Improving a nanobody against Sphingobacterium thioredoxin 1

The target is thioredoxin 1 from Sphingobacterium, a member of a family of small proteins that reduce disulfide bonds.

Target sequence: MIFLDQKSDKPRFMQFTAAWCGPCRVLNPIVDNIKSQKPAEVDFMRIDVDTQSDIAEEFNIRGVPTIILLDKDGKISWRHTGLASEKEIINQIDSLL

The binder is a nanobody of 125 residues, starting from this sequence: QVQLVESGGGSVQAGGSLRLSCAASGTISNIYLVGWFRQAPGKEREGVAALFVGRESTYYADSVKGRFTVSLDNAKNTVYLQMNSLKPEDTALYYCAATSDYRRRGLGPGDYDYWGQGTQVTVSA

The two are predicted to dock like this:
């Protein structure tokens, strides 16, 4: 496992996306705004399911956008497919800080 | 929780045309592949045409290539099957189907999660 069950200094926010995914384009600026507010507290990653399929397979990604939030032990604290609000995302991140 | 409702079936003479509609409702934002299938009495259900939403990729059975066209109206959440140059062997119950898994491709019925109730197409000689 590249990410699952691997310890890290910070929680990891994994955003699974694709070039053909319309809703992913709506989510991107929301996540970018959150990243600008919390640049040192969380590792943000944007994973393309077509070019980085090995990572998508690790988490059994079947739909996009999908958010996987990992705690510092590499355990999934939140898994969400579809759009999410800035408030919902911040609440999930803050629960790990 | 996707509902698919077919319409547009009917009876036509050989050489005629019909357009089938598949209206989708419910949680449709995660539908990636929409397909048309048909089943004649005593035969297995077979894939006819399919469209991957977003990539504009289409798939057709060899028996319908050049005669049938699948298309999407995003504003109406409706997939169409335009059937031209109809033959008696096109007579069947036609189903709309969809899947919520972006990894699935093609015309295999096992790859589709949601199914409509079907609309009858009858082509007389």
């Amino acid at each position: 496992m590249i990410f699952l069950d691997q310890k890290s200094d910070k929680p990891r926010f994994m955003q699974f996306t694709a070039a053909w995914c319309g809703p992913c384009r709506v989510l991107n600026p929301i996540v970018d705004n959150i990243k600008s507010q919390k640049p040192a507290e969380v590792d943000f990653m944007r994973i393309d399911v077509d070019t980085q399929s090995d990572i998508a397979e690790e988490f059994n990604i079947r739909g996009v956008p999908t958010i996987i939030l990992l705690d510092k032990d590499g355990k999934i604290s939140w898994r969400h497919t579809g759009l999410a609000s800035e408030k919902e995302i911040i609440n999930q991140i803050d629960s790990l800080l | 929780q996707v509902q698919l409702v077919e319409s547009g079936g009917g009876s036509v003479q050989a050489g005629g045309s019909l357009r089938l509609s598949c209206a989708a409702s419910g949680t449709i934002s995660n539908i990636y592949l929409v397909g048309w299938f048909r089943q004649a009495p005593g035969k297995e259900r077979e894939g006819v045409a399919a469209l991957f939403v977003g990539r504009e990729s289409t798939y057709y059975a060899d028996s319908v290539k050049g005669r049938f066209t699948v298309s999407l109206d995003n504003a109406k959440n409706t997939v169409y099957l335009q059937m031209n140059s109809l033959k008696p062997e096109d007579t069947a119950l036609y189903y709309c189907a969809a899947t919520s898994d972006y990894r699935r491709r093609g015309l295999g019925p096992g790859d589709y999660d949601y199914w409509g109730q079907g609309t009858q197409v009858t082509v007389s000689a």

The site consists mostly of target loops, carrying W20, V49, the stretch from N60 to V64, and G82, with P23 and A56 in helices and T81 in a strand. The nanobody meets it with its three binding loops, CDR1, CDR2 and CDR3, numbered here sequentially along the chain. Every structure and outcome below is computed rather than measured. Each mutant is made from the best design so far and compared with it.

Mutant 1 is S29D/F52R. The binder's S29, in CDR1, has no stable contact, while F52, in CDR2, rests against the target's W20. Predicted binding is stronger, and both swaps are kept. Neither new residue touches the target steadily. Elsewhere, the binder's R103 gains a hydrogen bond to target N60, and its R55 loses a salt bridge to target D50. These mixed changes do not show which swap helps.

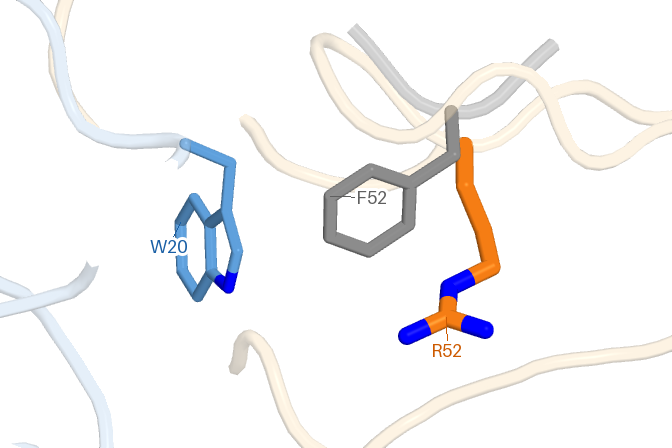
F52R beside target W20, with the old side chain gray, the new one orange and the target's residues blue. These views use one predicted model apiece and draw its polar contacts as dashes; a bond that most other predictions lack is treated as absent in the text.

Mutant 2 is R55N, which replaces a CDR2 arginine lying against the target's W20. Computed binding goes down sharply, and the model cannot place the nanobody reliably. Arginine can lay its long chain and flat, charged tip along an indole ring, which the short, neutral asparagine probably cannot match.

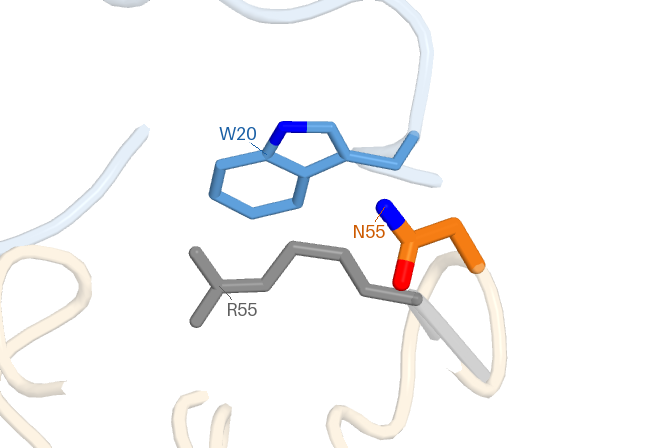
R55N with target W20.

Mutant 3, Y32S/Y102L, changes two tyrosines. Y32, in CDR1, touches target W20 and G63 and hydrogen-bonds to the backbone of V64. Y102, in CDR3, sits against target W20, V49, I61, R62 and G63, and its backbone hydrogen-bonds to that of R62. The pair is predicted to destabilize the complex greatly, leaving no dependable pose. Losing either ring could be responsible.

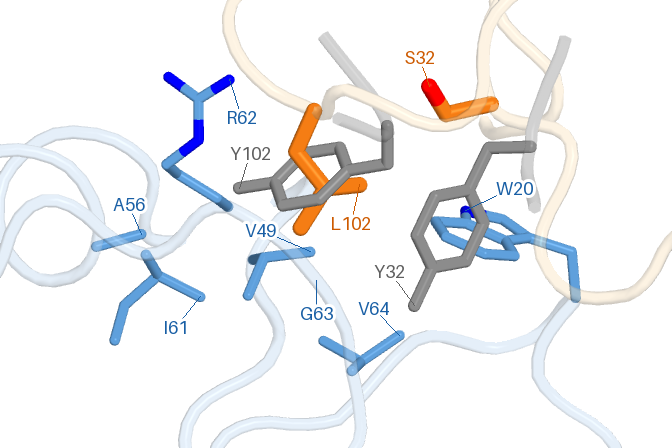
Y102L and Y32S with target W20, V49, A56 and I61 to V64.

Mutant 4, Y102F, removes only the hydroxyl from the tyrosine nestled among target W20, V49 and I61 to G63. Predicted binding is essentially unchanged, and tyrosine stays. Phenylalanine preserves those contacts and the backbone hydrogen bond, and also reaches target V64. The hydroxyl appears dispensable in this largely nonpolar spot.

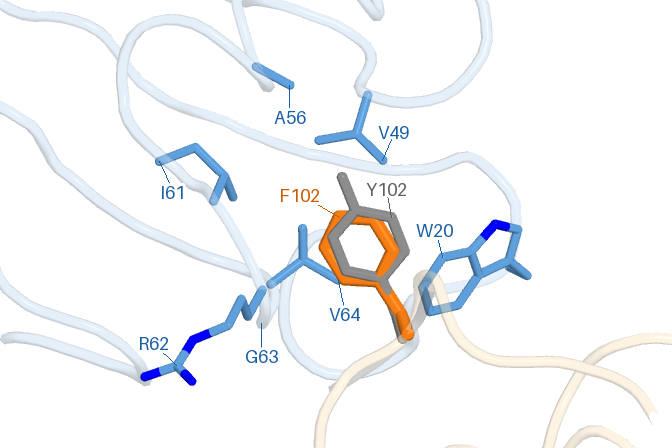
Y102F among target W20, V49, A56 and I61 to V64.

Mutant 5 is R103F. This CDR3 arginine hydrogen-bonds to target N60 and leans on target R62, despite their shared positive charge. The modelled interface deteriorates severely, and no convincing pose emerges. Removing a like charge might seem helpful, but this polar edge may need a flexible, polar side chain.

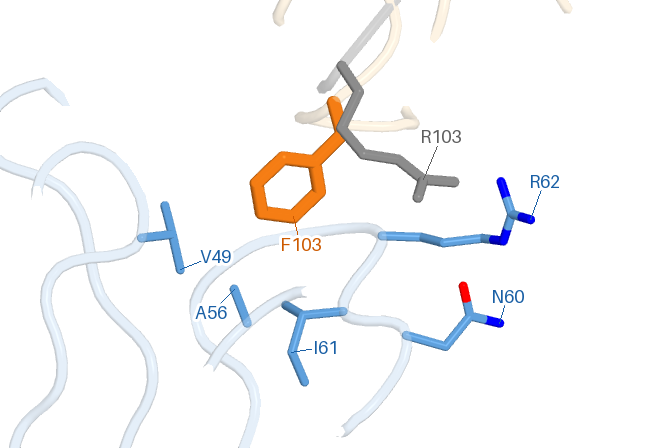
R103F near target V49, A56 and N60 to R62.

Mutant 6 is R55Q/D101Y. The binder's R55 contacts target W20, and D101, in CDR3, lies against target R62. The predicted effect is strongly negative, with the nanobody's placement uncertain. Tyrosine gives up a negative charge beside an arginine, but mutant 2 suggests that losing R55 could be enough.

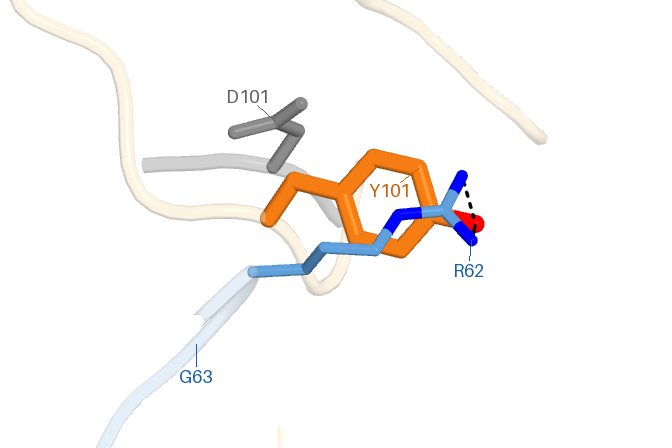
D101Y next to target R62 and G63.

Mutant 7, Y32R/D101T, replaces the tyrosine that bonds to the target's V64 backbone and the aspartate beside target R62. Predicted binding is much weaker, and the model settles on no clear arrangement. The swaps add positive charge and remove negative charge near a target arginine, a plausible cost, though their effects cannot be separated.

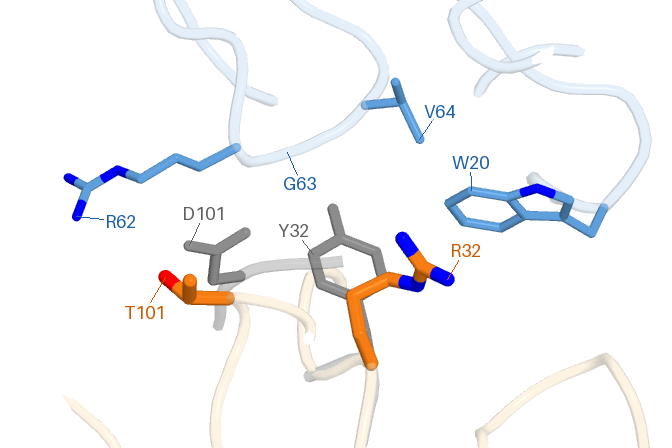
Y32R and D101T, overlaid on the earlier design's pose, with target W20 and R62 to V64.

Mutant 8 is N30L, in CDR1, where the asparagine only grazes target V64 and T81. Computed binding goes up, and the swap is carried forward. Leucine packs against T81, probably turning a marginal polar contact into a useful nonpolar one, since threonine offers a methyl group as well as a hydroxyl.

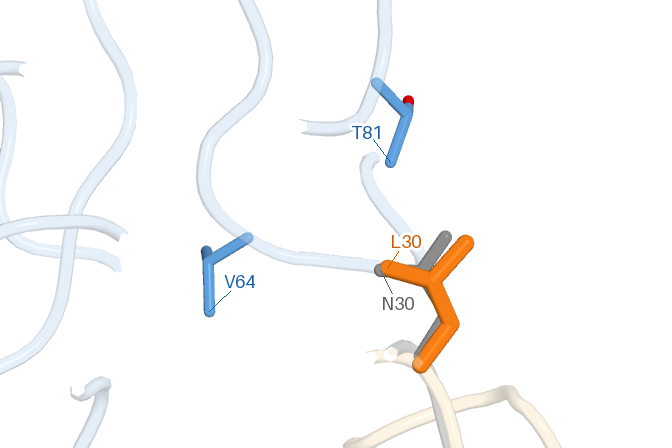
N30L with target V64 and T81.

Mutant 9, D101L/Y102R, alters neighboring CDR3 residues that both touch target R62, with Y102 also covering the W20, V49 and I61 patch. The model predicts a heavily destabilized complex and gives no trustworthy pose. A positive charge probably suits that nonpolar patch poorly, and the loss of aspartate may add to the cost.

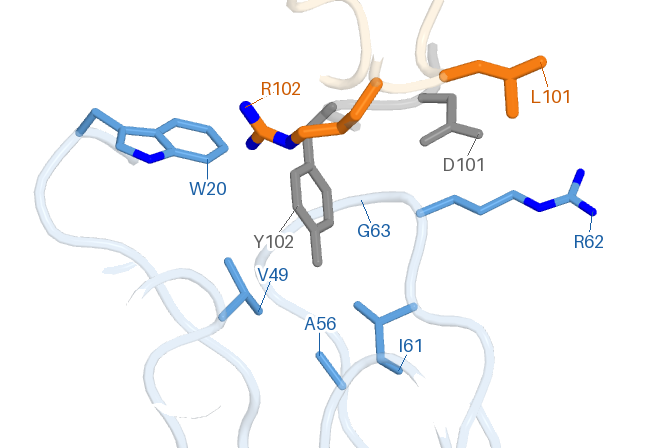
Y102R and D101L, overlaid on the earlier design's pose, with target W20, V49, A56 and I61 to G63.

Mutant 10 is L30I/G110E. The binder's L30 rests on target T81, while G110, in CDR3, makes no lasting contact. Predicted binding is weaker. Isoleucine loses the T81 contact, and the glutamate finds no partner. Branching closer to the backbone may make isoleucine a poorer fit, though replacing glycine could also strain CDR3.

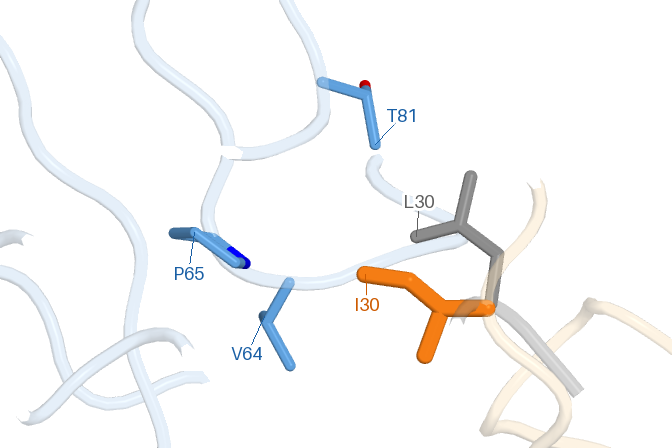
L30I near target V64, P65 and T81.

Mutant 11 is R52I, at a CDR2 position that now has no steady contact with the target. Computed binding drops steeply, and the pose becomes unreliable. Direct contacts do not explain this. The arginine may help through its charge or by supporting the shape of the loops.

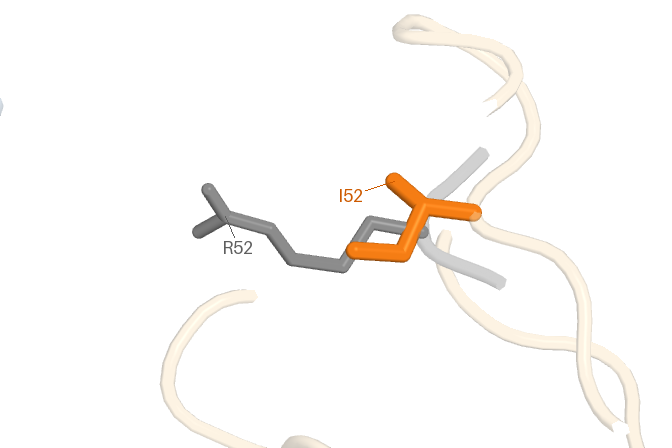
R52I, with no target residue close enough to be drawn.

Mutant 12, Y102Q, changes just the tyrosine that spans target W20, V49 and I61 to G63. The modelled interface deteriorates badly, with no credible placement. Beside the tolerated phenylalanine of mutant 4, this single swap suggests that the site needs a broad aromatic ring here.

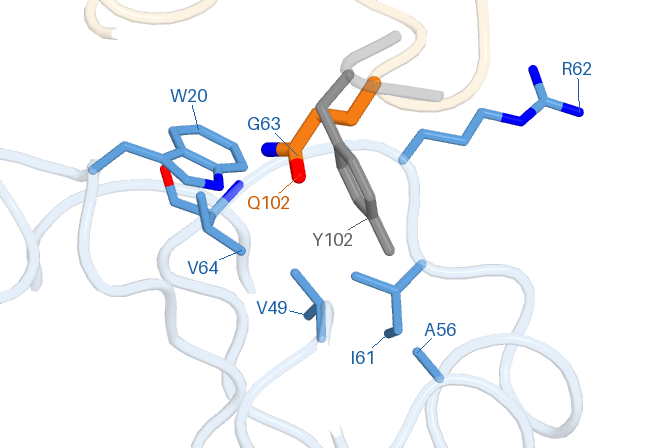
Y102Q, overlaid on the earlier design's pose, with target W20, V49, A56 and I61 to V64.

Mutant 13 is E56G/S100R. The binder's E56, in CDR2, has no stable contact, and S100, in CDR3, only brushes target R62. The predicted effect is negative. The glycine makes no steady contact either, and the arginine still just brushes R62. Added positive charge or a looser CDR2 could be the cause, but the contacts do not say.

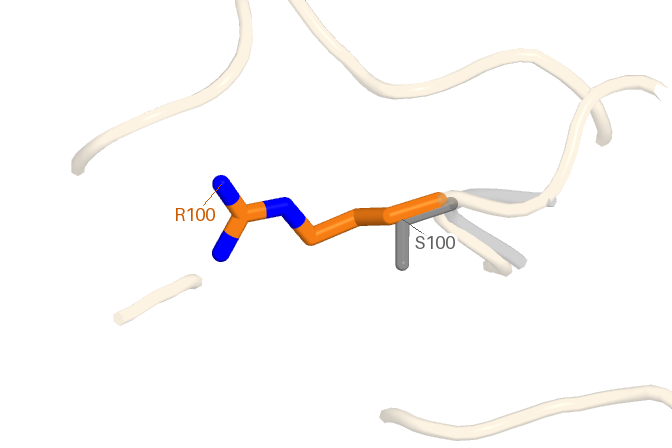
S100R, with no target residue near enough to be shown.

Mutant 14, R104K/R105K, exchanges two CDR3 arginines, neither in steady touch with the target. The pair is predicted to stabilize the complex, and both swaps are kept. The lysines retain the positive charge and likewise make no lasting contact, so any benefit is probably indirect and cannot be assigned to either one.

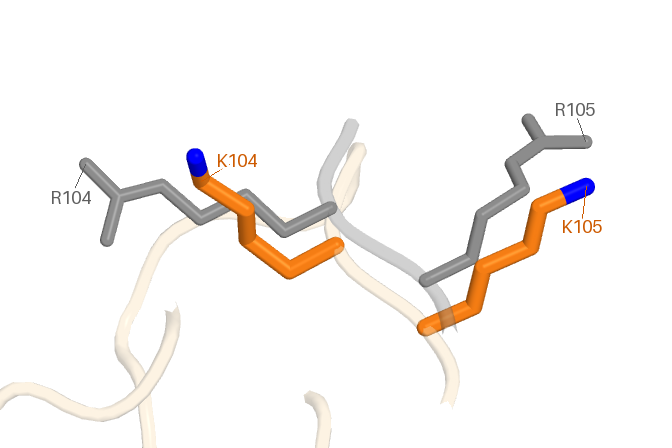
R104K and R105K, with no target residue within drawing range.

Mutant 15 is R55V/Y102I. Both old residues touch target W20, and Y102 also contacts V49 and I61 to G63. Predicted binding is far weaker, and the model finds no firm pose. Both positions have already proved sensitive to single swaps, and nonpolar character alone seems insufficient for at least one of them.

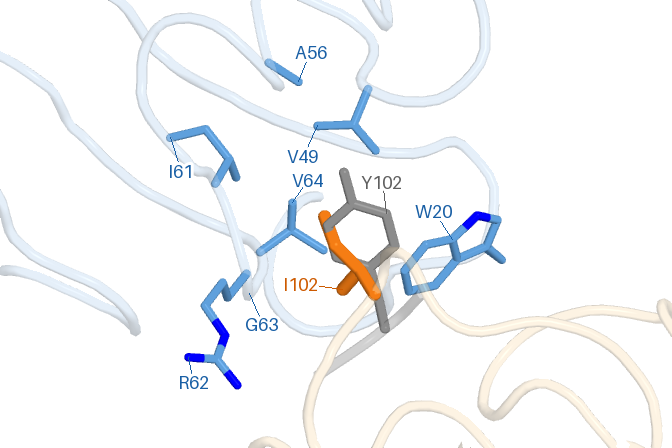
Y102I with target W20, V49, A56 and I61 to V64.

Mutant 16, D101S/Y102G, trims the aspartate beside target R62 and the tyrosine that covers the neighboring nonpolar patch. Computed binding falls a long way, leaving the pose in doubt. Glycine can still form backbone hydrogen bonds but offers no ring, which could explain the result whatever serine contributes.

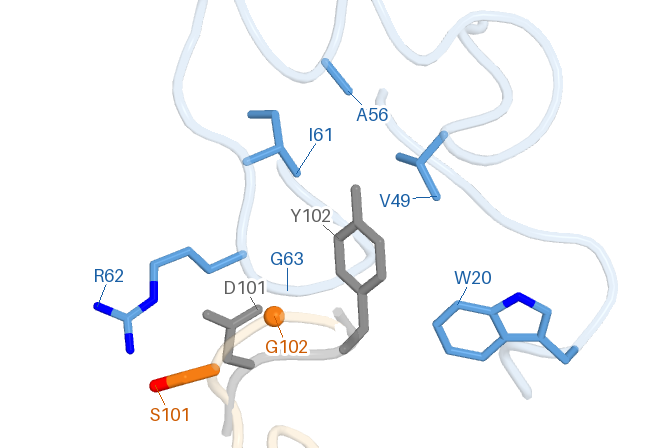
Y102G and D101S, overlaid on the earlier design's pose, with target W20, V49, A56 and I61 to G63.

Mutant 17 is R103W. In the best design so far, this arginine sits near the like-charged target R62 and no longer shows its bond to N60. The predicted effect is strongly negative, with no well-defined pose. As in mutant 5, a bulky ring seems ill-suited here, although arginine's contacts do not explain its advantage.

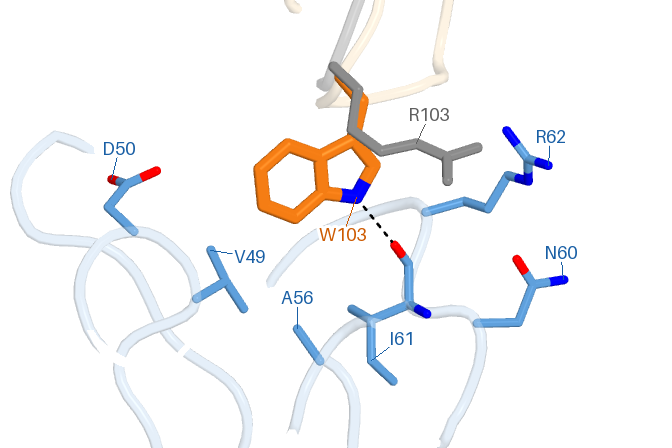
R103W near target V49, D50, A56 and N60 to R62.

Mutant 18 is R55V alone, replacing the arginine that lies on target W20. Predicted binding is much weaker. Valine still touches W20, so contact by itself is evidently not enough. Arginine's reach, flat tip or charge probably supplies what is missing.

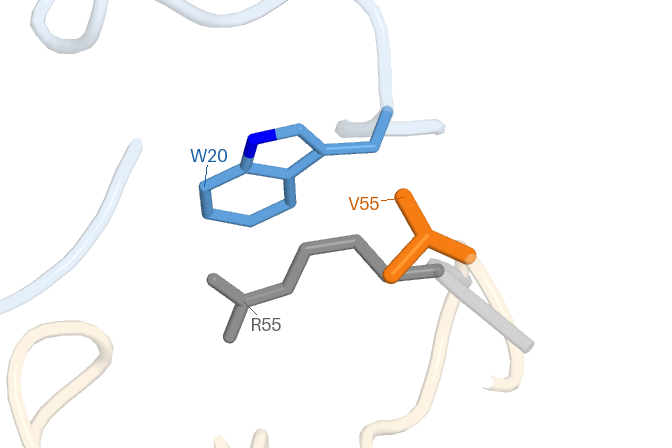
R55V against target W20.

Mutant 19 is G54F/R55W, in CDR2, where G54 skims target W20 and R55 packs against it. The modelled interface deteriorates, though less than with the other swaps at position 55. Both new rings contact W20. Their flat surfaces may partly replace arginine, but the change at the glycine prevents a clean comparison.

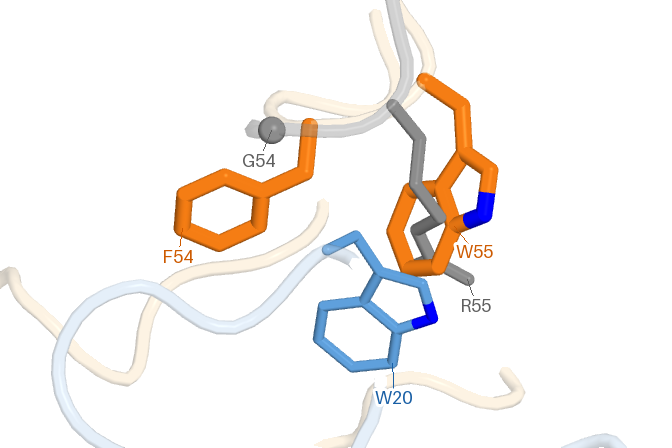
R55W and G54F with target W20.

The best design overall is mutant 14, which carries S29D/N30L/F52R/R104K/R105K. Its predicted binding is much stronger than that of the starting nanobody, and its modelled interface is moderately confident. In this model, the binder's D29 also rests against target P23.

Final sequence: QVQLVESGGGSVQAGGSLRLSCAASGTIDLIYLVGWFRQAPGKEREGVAALRVGRESTYYADSVKGRFTVSLDNAKNTVYLQMNSLKPEDTALYYCAATSDYRKKGLGPGDYDYWGQGTQVTVSA

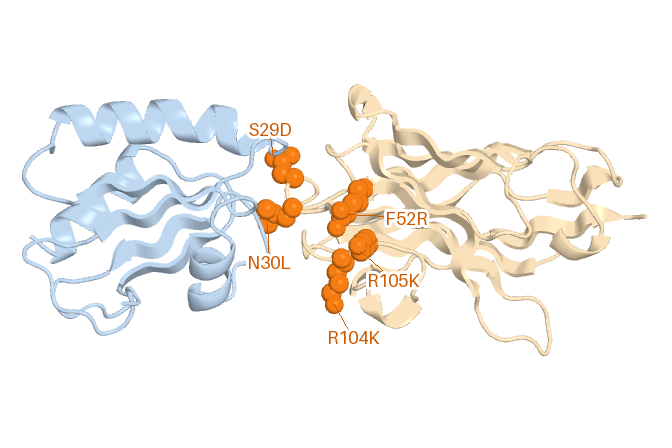
The final complex, with the target pale blue, the binder pale orange and the side chains that differ from the start as orange spheres.

For this target, the predictions favor a binder that gathers around W20 and the I61 to V64 loop. Binder position 102 needs an aromatic ring, tyrosine or phenylalanine, over target W20, V49 and I61, and its backbone pairs with that of R62. Position 55 does best with arginine against W20, and position 30 benefits from leucine against T81. The binder's Y32, bonded to the target's V64 backbone, and D101, beside target R62, are sensible to keep, although neither was changed alone.

The predictions also favor arginine at binder positions 52 and 103, and the lysine pair at 104 and 105, for reasons the contacts leave open. They argue against non-aromatic residues at 102, short side chains at 55, bulky rings at 103 and isoleucine at 52. A residue with no direct contact, or with a like charge nearby, is not necessarily safe to replace.